# Reshaping a nanobody against the copper chaperone CopZ

The starting design was a nanobody that sat across a helix and a neighboring strand of Veillonella CopZ, leaning mostly on CDR2. All structures and effects on binding were computed, not measured.

Target sequence: MCKDCGCGEDNGVVTKVFTVPGMMCSNCKETVEDASLGLPGVLSAEVDLPEKTATVSFDPAKVSVETITTAIEKTGFEVASVADGVHKHSHGLMGTLKRLFK

Starting nanobody: QVQLVESGGGLVRPGGSLRLSCAASGSSIDFYRMGWYRQAPGKQRELVARINSYGFAIYADSVKGRFTISRDNAKNAVYLQMNSLKPEDTAVYYCNAAGAGIYSPEYWGQGTQVTVSS

A model of the two together, with the target as the first chain:
Amino acid sequence: MCKDCGCGEDNGVVTKVFTVPGMMCSNCKETVEDASLGLPGVLSAEVDLPEKTATVSFDPAKVSVETITTAIEKTGFEVASVADGVHKHSHGLMGTLKRLFK
Amino acid sequence: QVQLVESGGGLVRPGGSLRLSCAASGSSIDFYRMGWYRQAPGKQRELVARINSYGFAIYADSVKGRFTISRDNAKNAVYLQMNSLKPEDTAVYYCNAAGAGIYSPEYWGQGTQVTVSS
């Protein structure tokens, strides 16, 4: 018997894109990445300086968007928005499914 | 230096609504992170909602979907719309302004009482 019968939700890892307009340099990138990665439950954090974003993957049972936002803001950089993450697109599953089920 | 004055508190029945206002003076709030905190008797002060200079807001889990923080920089004011009020929302509500950066100065209002009771 499959222990995880809700197989589409395995692990529950969430990815969010935090827009952080004040990041201007590589030191800012490292600071925001380190603050995010320092939180229990954060699995990855990658800053894109040209886009002014931090893409963070995390376990929502261990850490929240609010906690990650607070950690980033303690570094001195405000979070302007948070969006659902699709890092590099492999064409989001929802888009592909929508096309297939028409 | 920022001075903060809260208003709009009062007595309301469960399920009712109130809108709190925080008028700021002394400096513009444009670049401050603004917030509402509350403290019930015998409890520690807790964050209710916070809105940063970009207008991005975060909320305590207990108030999500019921409370909305907003700011009007032109009026130098911050608001908390409180809907679907419950007895456990009874507290003194404080406005807060915090500068950017770690250990930046914080400014607090005197508080406004909100009481939710039959």
């Amino acid at each position: 018997m499959c222990k995880d019968c809700g197989c589409g939700e395995d692990n529950g890892v969430v990815t969010k894109v935090f827009t952080v307009p004040g990041m201007m340099c590589s030191n800012c990138k490292e600071t925001v990445e380190d603050a995010s990665l320092g939180l229990p439950g954060v699995l990855s954090a990658e800053v894109d300086l040209p886009e002014k974003t931090a893409t963070v993957s995390f376990d929502p049972a261990k850490v929240s968007v609010e906690t990650i936002t607070t950690a980033i803001e303690k570094t001195g950089f405000e979070v302007a928005s948070v969006a659902d993450g699709v890092h590099k697109h492999s064409h989001g599953l929802m888009g592909t499914l929508k096309r297939l089920f028409k | 230096q920022v001075q903060l004055v809260e208003s709009g508190g009062g007595l309301v029945r469960p399920g009712g609504s109130l809108r709190l206002s925080c008028a700021a003076s002394g400096s513009s709030i444009d670049f401050y992170r603004m917030g509402w905190y509350r403290q019930a008797p015998g409890k520690q002060r807790e964050l209710v909602a916070r809105i940063n200079s970009y207008g991005f807001a975060i909320y305590a889990d207990s108030v999500k979907g019921r409370f909305t923080i907003s700011r009007d920089n032109a009026k130098n004011a911050v608001y908390l719309q409180m809907n679907s009020l419950k007895p456990e929302d009874t507290a003194v509500y404080y406005c807060n302004a915090a500068g950017a950066g770690i250990y930046s100065p914080e400014y607090w209002g005197q508080g406004t009482q909100v009481t939710v009771s039959s």

With each chain numbered sequentially, the binder's Arg50 hydrogen-bonded to target Thr70 and formed a salt bridge with Glu73. Binder Asn52 hydrogen-bonded to target Glu73 and the Val79 backbone, and binder Ser53 to target Glu78. Beside these polar contacts, the binder's Tyr54 and Phe56 rested on the strand and its surroundings, while its Ile58, Lys64 and Ile102 met the helix.

## 1. Tyr54→Val, Phe56→Leu

These CDR2 replacements reduced predicted binding. The Tyr54 ring had covered target Pro21, Glu78 and Ala80, and the Phe56 ring target Thr69 and Val79 through Val82. No reliable pose emerged, perhaps because shrinking both removed too much packing surface.

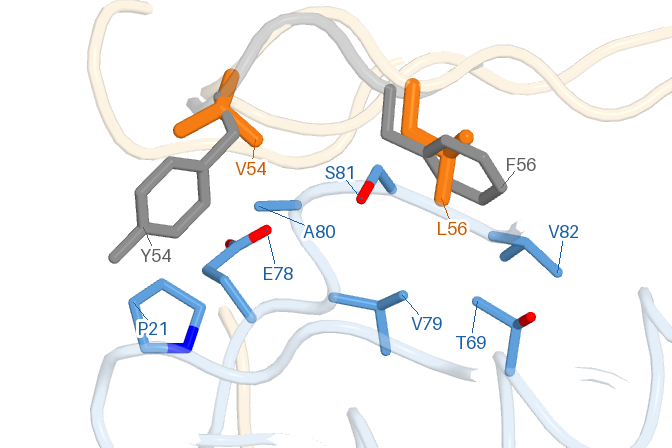
Tyr54→Val and Phe56→Leu, with old side chains gray, new ones orange, and target residues including Pro21, Glu78 and Val79 blue. These views use one predicted model apiece and draw its polar contacts as dashes; the text counts only contacts that most of the models share.

## 2. Arg33→Lys, Phe56→Leu

Predicted binding was essentially unchanged, and the starting design remained the template. In CDR1, Lys33 lay against target Glu78, which arginine had only grazed, while Leu56 retained only target Val79. A gain may have offset a loss.

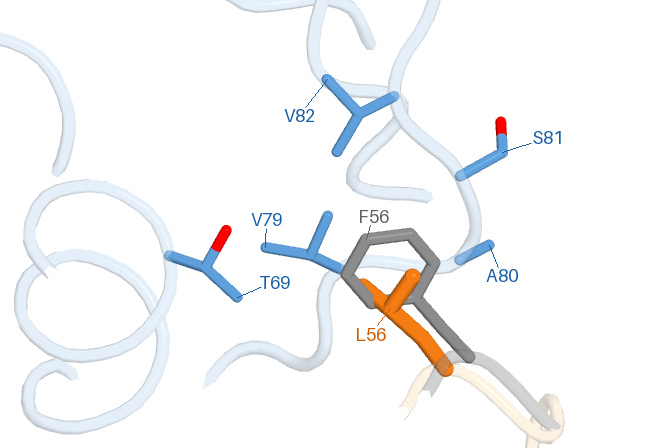
Phe56→Leu beside target Thr69 and Val79 through Val82.

## 3. Arg33→Phe, Arg50→Ile, Tyr59→Asp

This design scored below the template and could not be placed with confidence. Binder Arg33 and Tyr59 had been marginal contacts, so the likeliest cost was losing Arg50, whose bonds to target Thr70 and Glu73 isoleucine cannot reproduce.

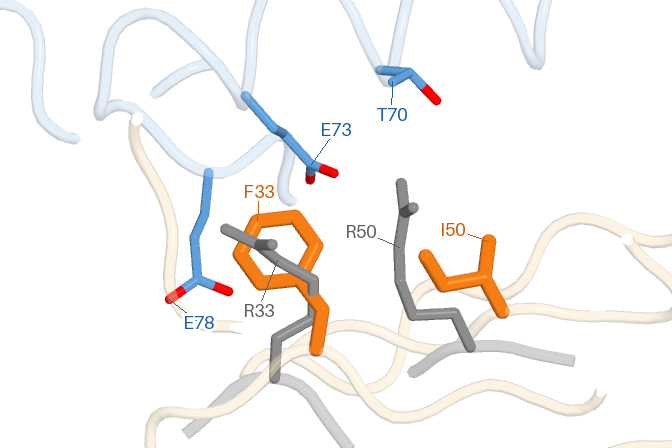
Arg33→Phe and Arg50→Ile near target Thr70, Glu73 and Glu78.

## 4. Ser53→Phe, Phe56→Ile, Tyr59→His

The combination was computed to be unfavorable, and its pose was uncertain. Phenylalanine at 53 removed a hydroxyl suited to target Glu78, while isoleucine at 56 took a flat ring off the target strand. Either could have mattered more than the peripheral change at 59.

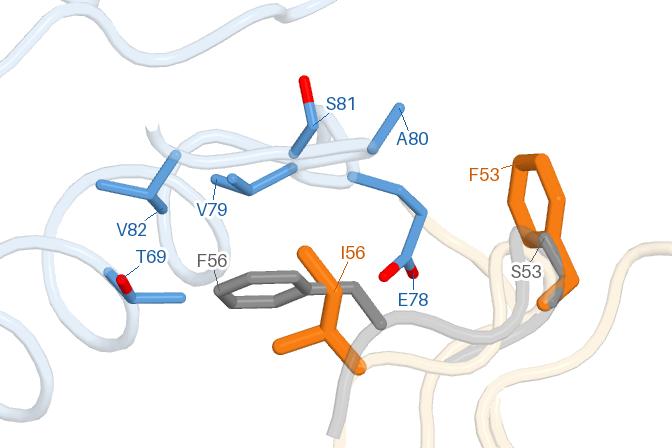
Ser53→Phe and Phe56→Ile with target Thr69 and Glu78 through Val82.

## 5. Arg33→Phe, Phe56→Leu, Ser104→Glu

Predicted binding improved, and this design became the template. Phe33 lay against target Glu73 and Glu78, both scarcely reached by arginine. Leu56 kept only target Val79 and Val82, binder Asn52 stopped packing against target Glu78, and Glu104 in CDR3 made no lasting contact. The new ring, probably covering the glutamates' methylene groups, was the plausible benefit, though it was not tested alone.

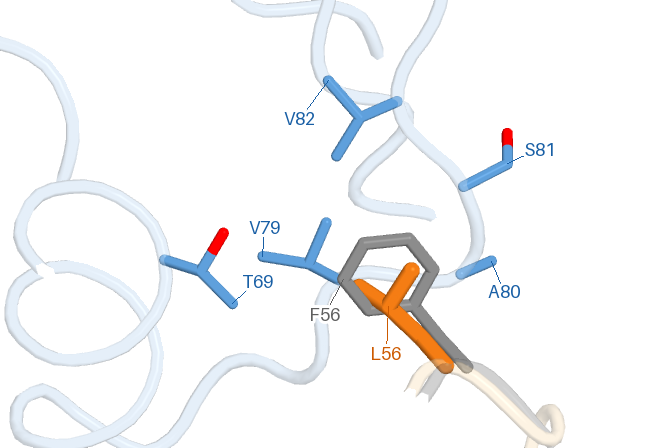
Phe56→Leu opposite target Thr69 and Val79 through Val82.

## 6. Met34→Arg, Leu56→Tyr

The pair scored above the template and was carried forward. Tyr56 recovered target Thr69, Ala80 and Ser81 while keeping both valines, suggesting that this patch suited a broad ring. Neither residue at CDR1 position 34 steadily touched the target, so any contribution there was presumably indirect.

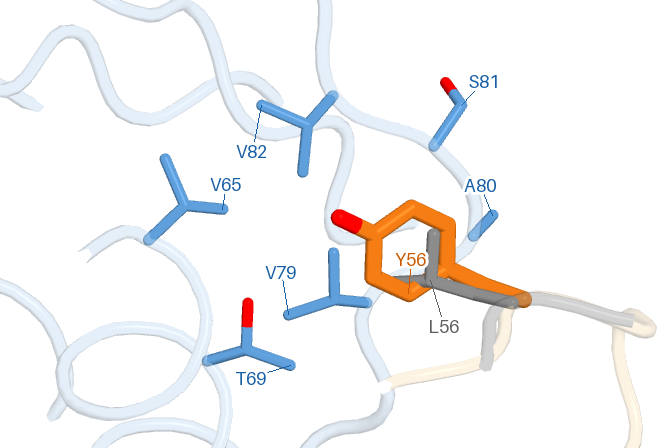
Leu56→Tyr among target Val65, Thr69 and Val79 through Val82.

## 7. Phe31→Met, Tyr54→Phe, Tyr56→His

Predicted binding fell sharply, leaving no dependable pose. Histidine offered the target strand a smaller, more polar ring, and position 54 lost its hydroxyl near target Glu78. Binder Phe31 had made no steady contact, although it might have supported CDR1.

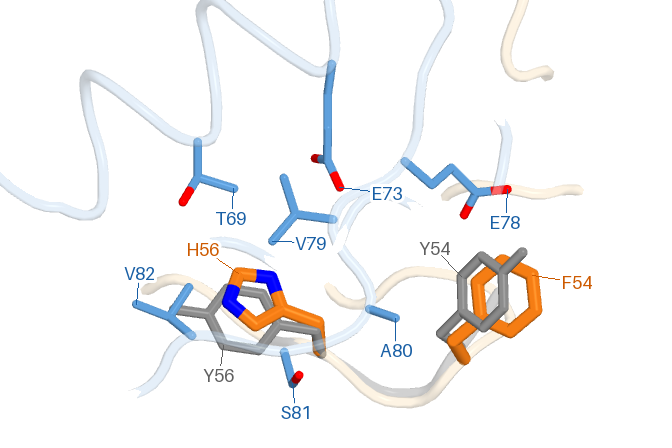
Tyr54→Phe and Tyr56→His laid onto the template's pose, near target Thr69, Glu78 and Val79.

## 8. Asn52→His, Tyr56→Ile, Tyr103→Phe

This set was computed to be strongly unfavorable and yielded no convincing complex. Asn52 had linked target Glu73 to the Val79 backbone, a geometry the larger histidine probably could not match. The ring at 56 went too, as did the hydroxyl of Tyr103, which in the template lay along target Thr70, Glu73 and Lys74.

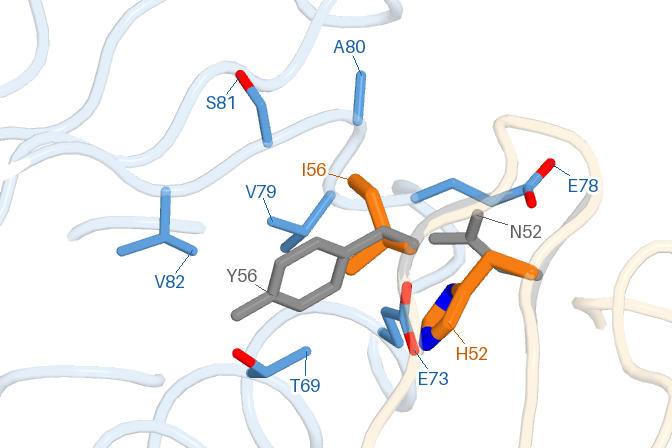
Asn52→His and Tyr56→Ile overlaid on the template's pose, with target Glu73 and Glu78 through Val82.

## 9. Gly99→Arg, Gly101→Ile

These CDR3 replacements were computed to be favorable and entered the template. Arg99 found no steady partner, and Ile101 only brushed target Glu73 and Gly76. Elsewhere, contacts that had lapsed returned: binder Arg50 with target Thr70 and Glu73, and binder Ile102 with target Lys74. Replacing flexible glycines may have steadied the loop and, through it, the interface.

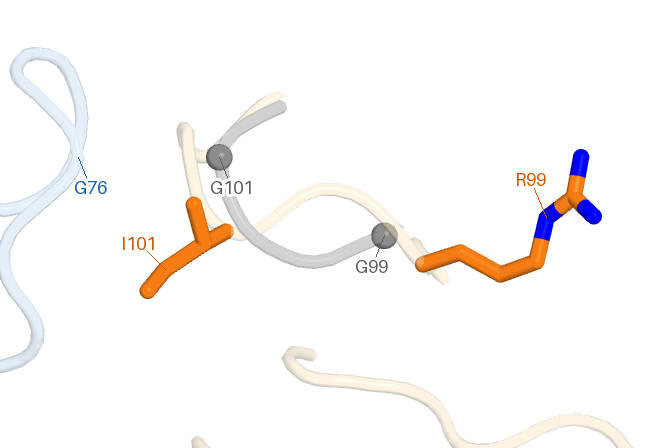
Gly99→Arg and Gly101→Ile, shown with target Gly76.

## 10. Ser53→His, Tyr56→Arg, Ile101→Leu

The design scored far below the template, with no trustworthy placement. Histidine may have been too bulky where Ser53 hydrogen-bonded to target Glu78, and arginine brought charge to the largely nonpolar patch under Tyr56. Binder position 101 had made only glancing contact.

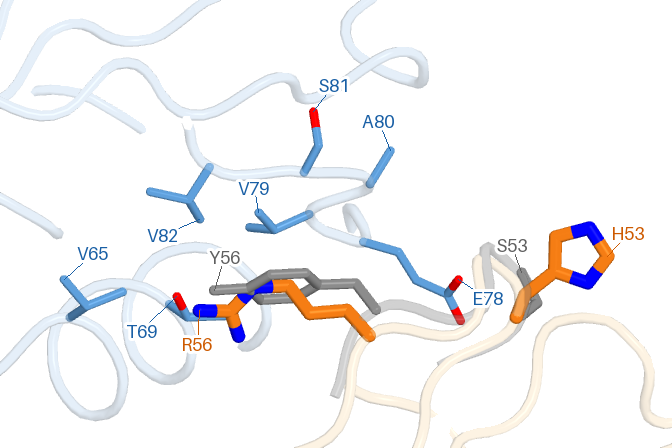
Ser53→His and Tyr56→Arg near target Thr69, Glu78 and Val82.

## 11. Tyr56→Asn, Ile58→Ser, Ile102→Lys

Predicted binding was greatly reduced, and the pose was unresolved. Each replacement exchanged a packing side chain for a more polar one. Besides the ring on the strand, the binder lost Ile58 against target Glu66 and Thr69, and Ile102 against target Lys74 and Gly76, where a lysine might also be repelled.

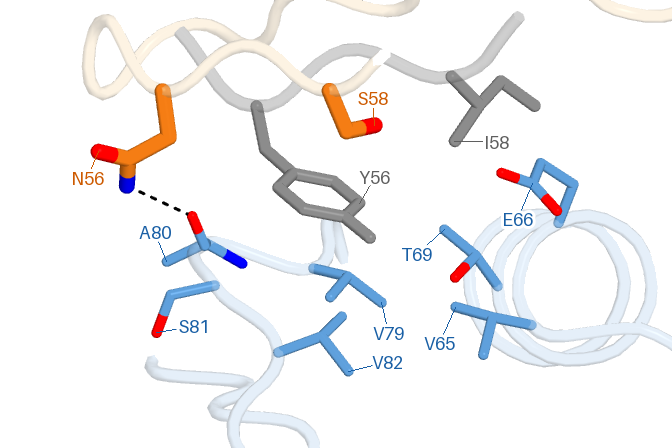
Tyr56→Asn and Ile58→Ser beside target Glu66, Thr69 and Val79 through Val82.

## 12. Tyr56→Asp, Ile58→Glu, Tyr59→Leu

Together these were computed to be highly unfavorable. No clear pose remained to inspect, but carboxylates at 56 and 58 probably sacrificed hydrophobic packing while bringing negative charge toward target Glu66, which binder Tyr59 had only skimmed.

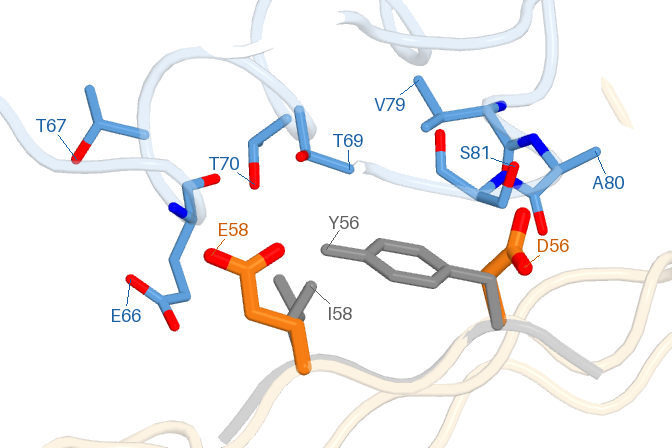
Tyr56→Asp and Ile58→Glu laid onto the template's pose, by target Glu66, Thr69 and Val79.

## 13. Phe33→Pro, Tyr56→Phe

This pair scored far below the template. Phe56 reached the same target residues as tyrosine, whereas Pro33 lost target Glu73 and hardly met Glu78. CDR3 also loosened, with Ile102 leaving target Lys74 and Gly76, and Tyr103 leaving target Thr70. That pattern pointed to proline, through the missing ring or a constrained backbone.

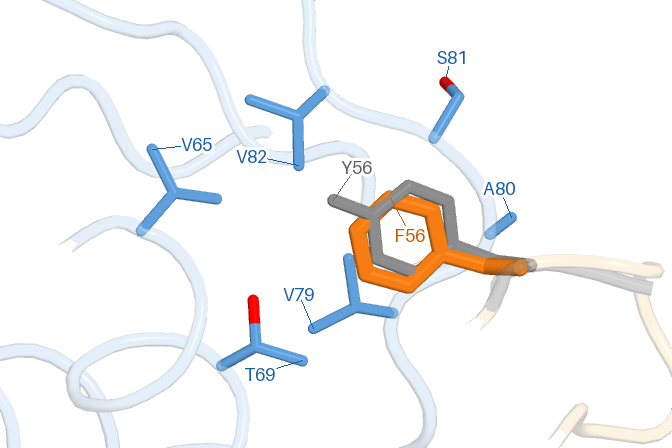
Tyr56→Phe with target Val65, Thr69 and Val79 through Val82.

## 14. Phe33→Lys, Ser53→His, Tyr56→Thr

A large drop in predicted binding followed, without a credible pose. Two binder contacts with target Glu78 changed at once, and threonine offered little cover for the strand. Lys33 had been tolerated in design 2, though there it replaced a marginal arginine rather than a packed ring.

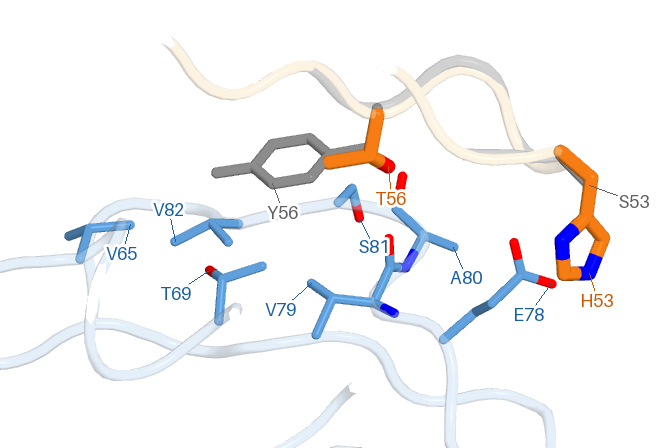
Ser53→His and Tyr56→Thr superposed on the template's pose, near target Thr69 and Glu78 through Val82.

## 15. Tyr56→Glu, Ile101→Glu, Tyr103→Trp

The computed effect was strongly unfavorable, and the binder's position was ill defined. Added glutamates probably suited this acidic site poorly. Tryptophan may also have disturbed the fit at 103, where tyrosine had rested on the helix and shared a backbone hydrogen bond with target Glu73.

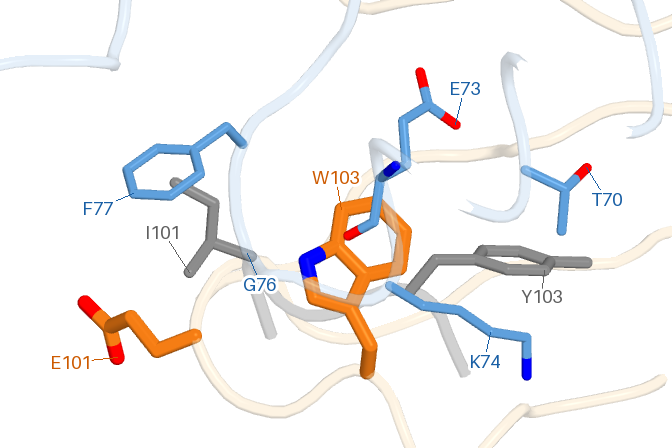
Ile101→Glu and Tyr103→Trp near target Thr70, Glu73, Lys74 and Gly76.

## 16. Asn52→Lys, Ile102→Arg

Predicted binding dropped steeply, and no pose was reliable. Positive charge was evidently not enough, even near the target's glutamates. Lysine was probably too long to reproduce the hydrogen bonds of Asn52, and Arg102 put a like charge where isoleucine had touched target Lys74.

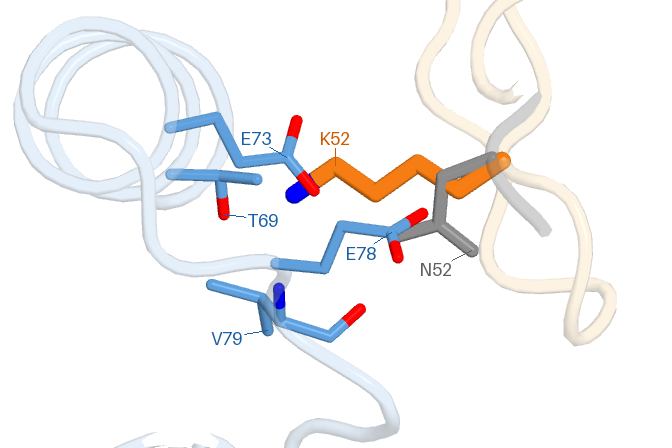
Asn52→Lys laid onto the template's pose, among target Thr69, Glu73, Glu78 and Val79.

## 17. Asn52→Asp, Tyr103→Trp

These replacements scored far below the template and left the complex uncertain. Aspartate kept asparagine's shape but lacked its hydrogen-bond donor, and would sit between target Glu73 and Glu78. Trp103 had also appeared in design 15, however, so its share could not be separated.

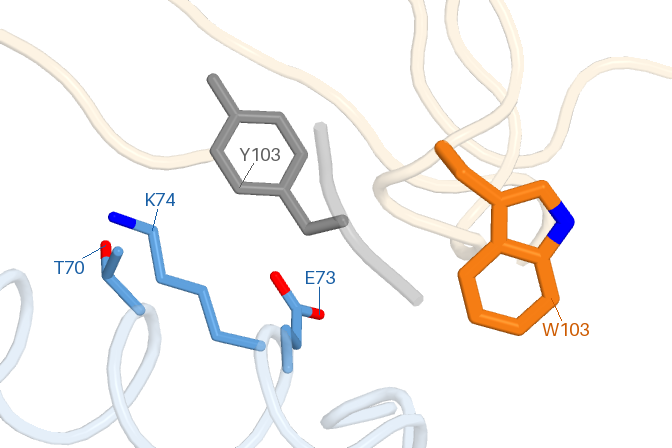
Tyr103→Trp overlaid on the template's pose, beside target Thr70, Glu73 and Lys74.

## 18. Arg50→Leu, Ser53→Asn

Predicted binding was much reduced, with no well-defined pose. As in design 3, an aliphatic residue at 50 could not replace arginine's bonds to target Thr70 and Glu73. The longer Asn53 may additionally have upset hydrogen bonding to target Glu78.

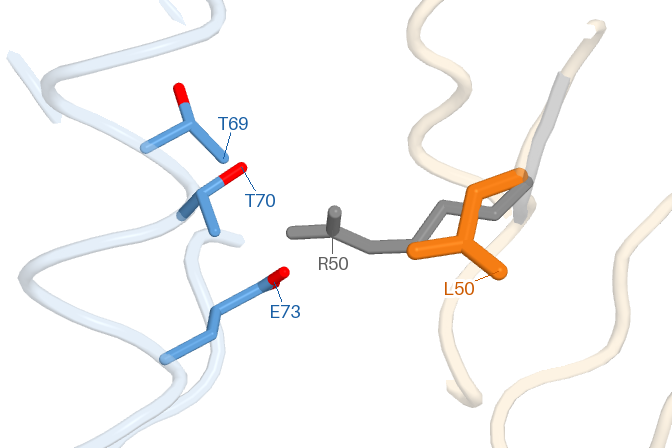
Arg50→Leu laid onto the template's pose, facing target Thr69, Thr70 and Glu73.

## The resulting design and what the predictions favor

Design 9 was the best overall, scoring far above the start with a confidently predicted interface. It carried Arg33→Phe, Met34→Arg, Phe56→Tyr, Gly99→Arg, Gly101→Ile and Ser104→Glu.

Final nanobody: QVQLVESGGGLVRPGGSLRLSCAASGSSIDFYFRGWYRQAPGKQRELVARINSYGYAIYADSVKGRFTISRDNAKNAVYLQMNSLKPEDTAVYYCNAARAIIYEPEYWGQGTQVTVSS

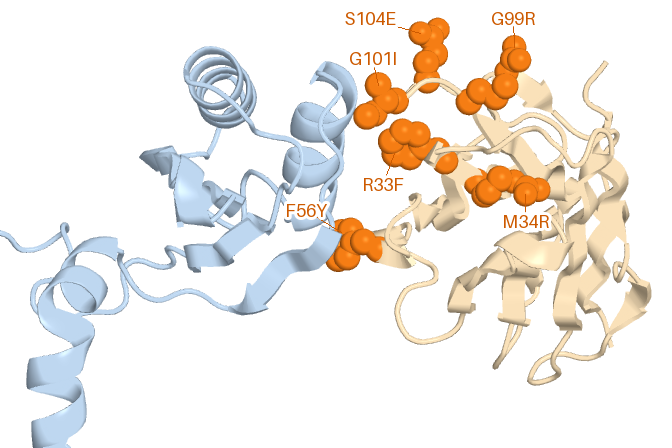
The whole final complex, with the target pale blue, the binder pale orange and side chains that differ from the start as orange spheres.

Because replacements always came in groups, preferences at single positions remain inferences. The predictions favor a precise polar center on the binder: Arg50 facing target Thr70 and Glu73, with compact Asn52 and Ser53 hydrogen-bonding around target Glu73, Glu78 and Val79.

Around it they favor binder rings: Phe33 over the glutamates, Tyr54 by target Pro21, Tyr103 along the helix and tyrosine at 56 across the strand, where phenylalanine made the same contacts and leucine was tolerated with fewer. The binder's Ile58 and Ile102 supply nonpolar packing, its framework Lys64 pairs with target Glu66, and a less flexible CDR3 may help.

The predictions disfavor designs that remove the charge at binder position 50, enlarge 52 or 53, put proline at 33, or place charged or small polar side chains at 56, 58 and 102.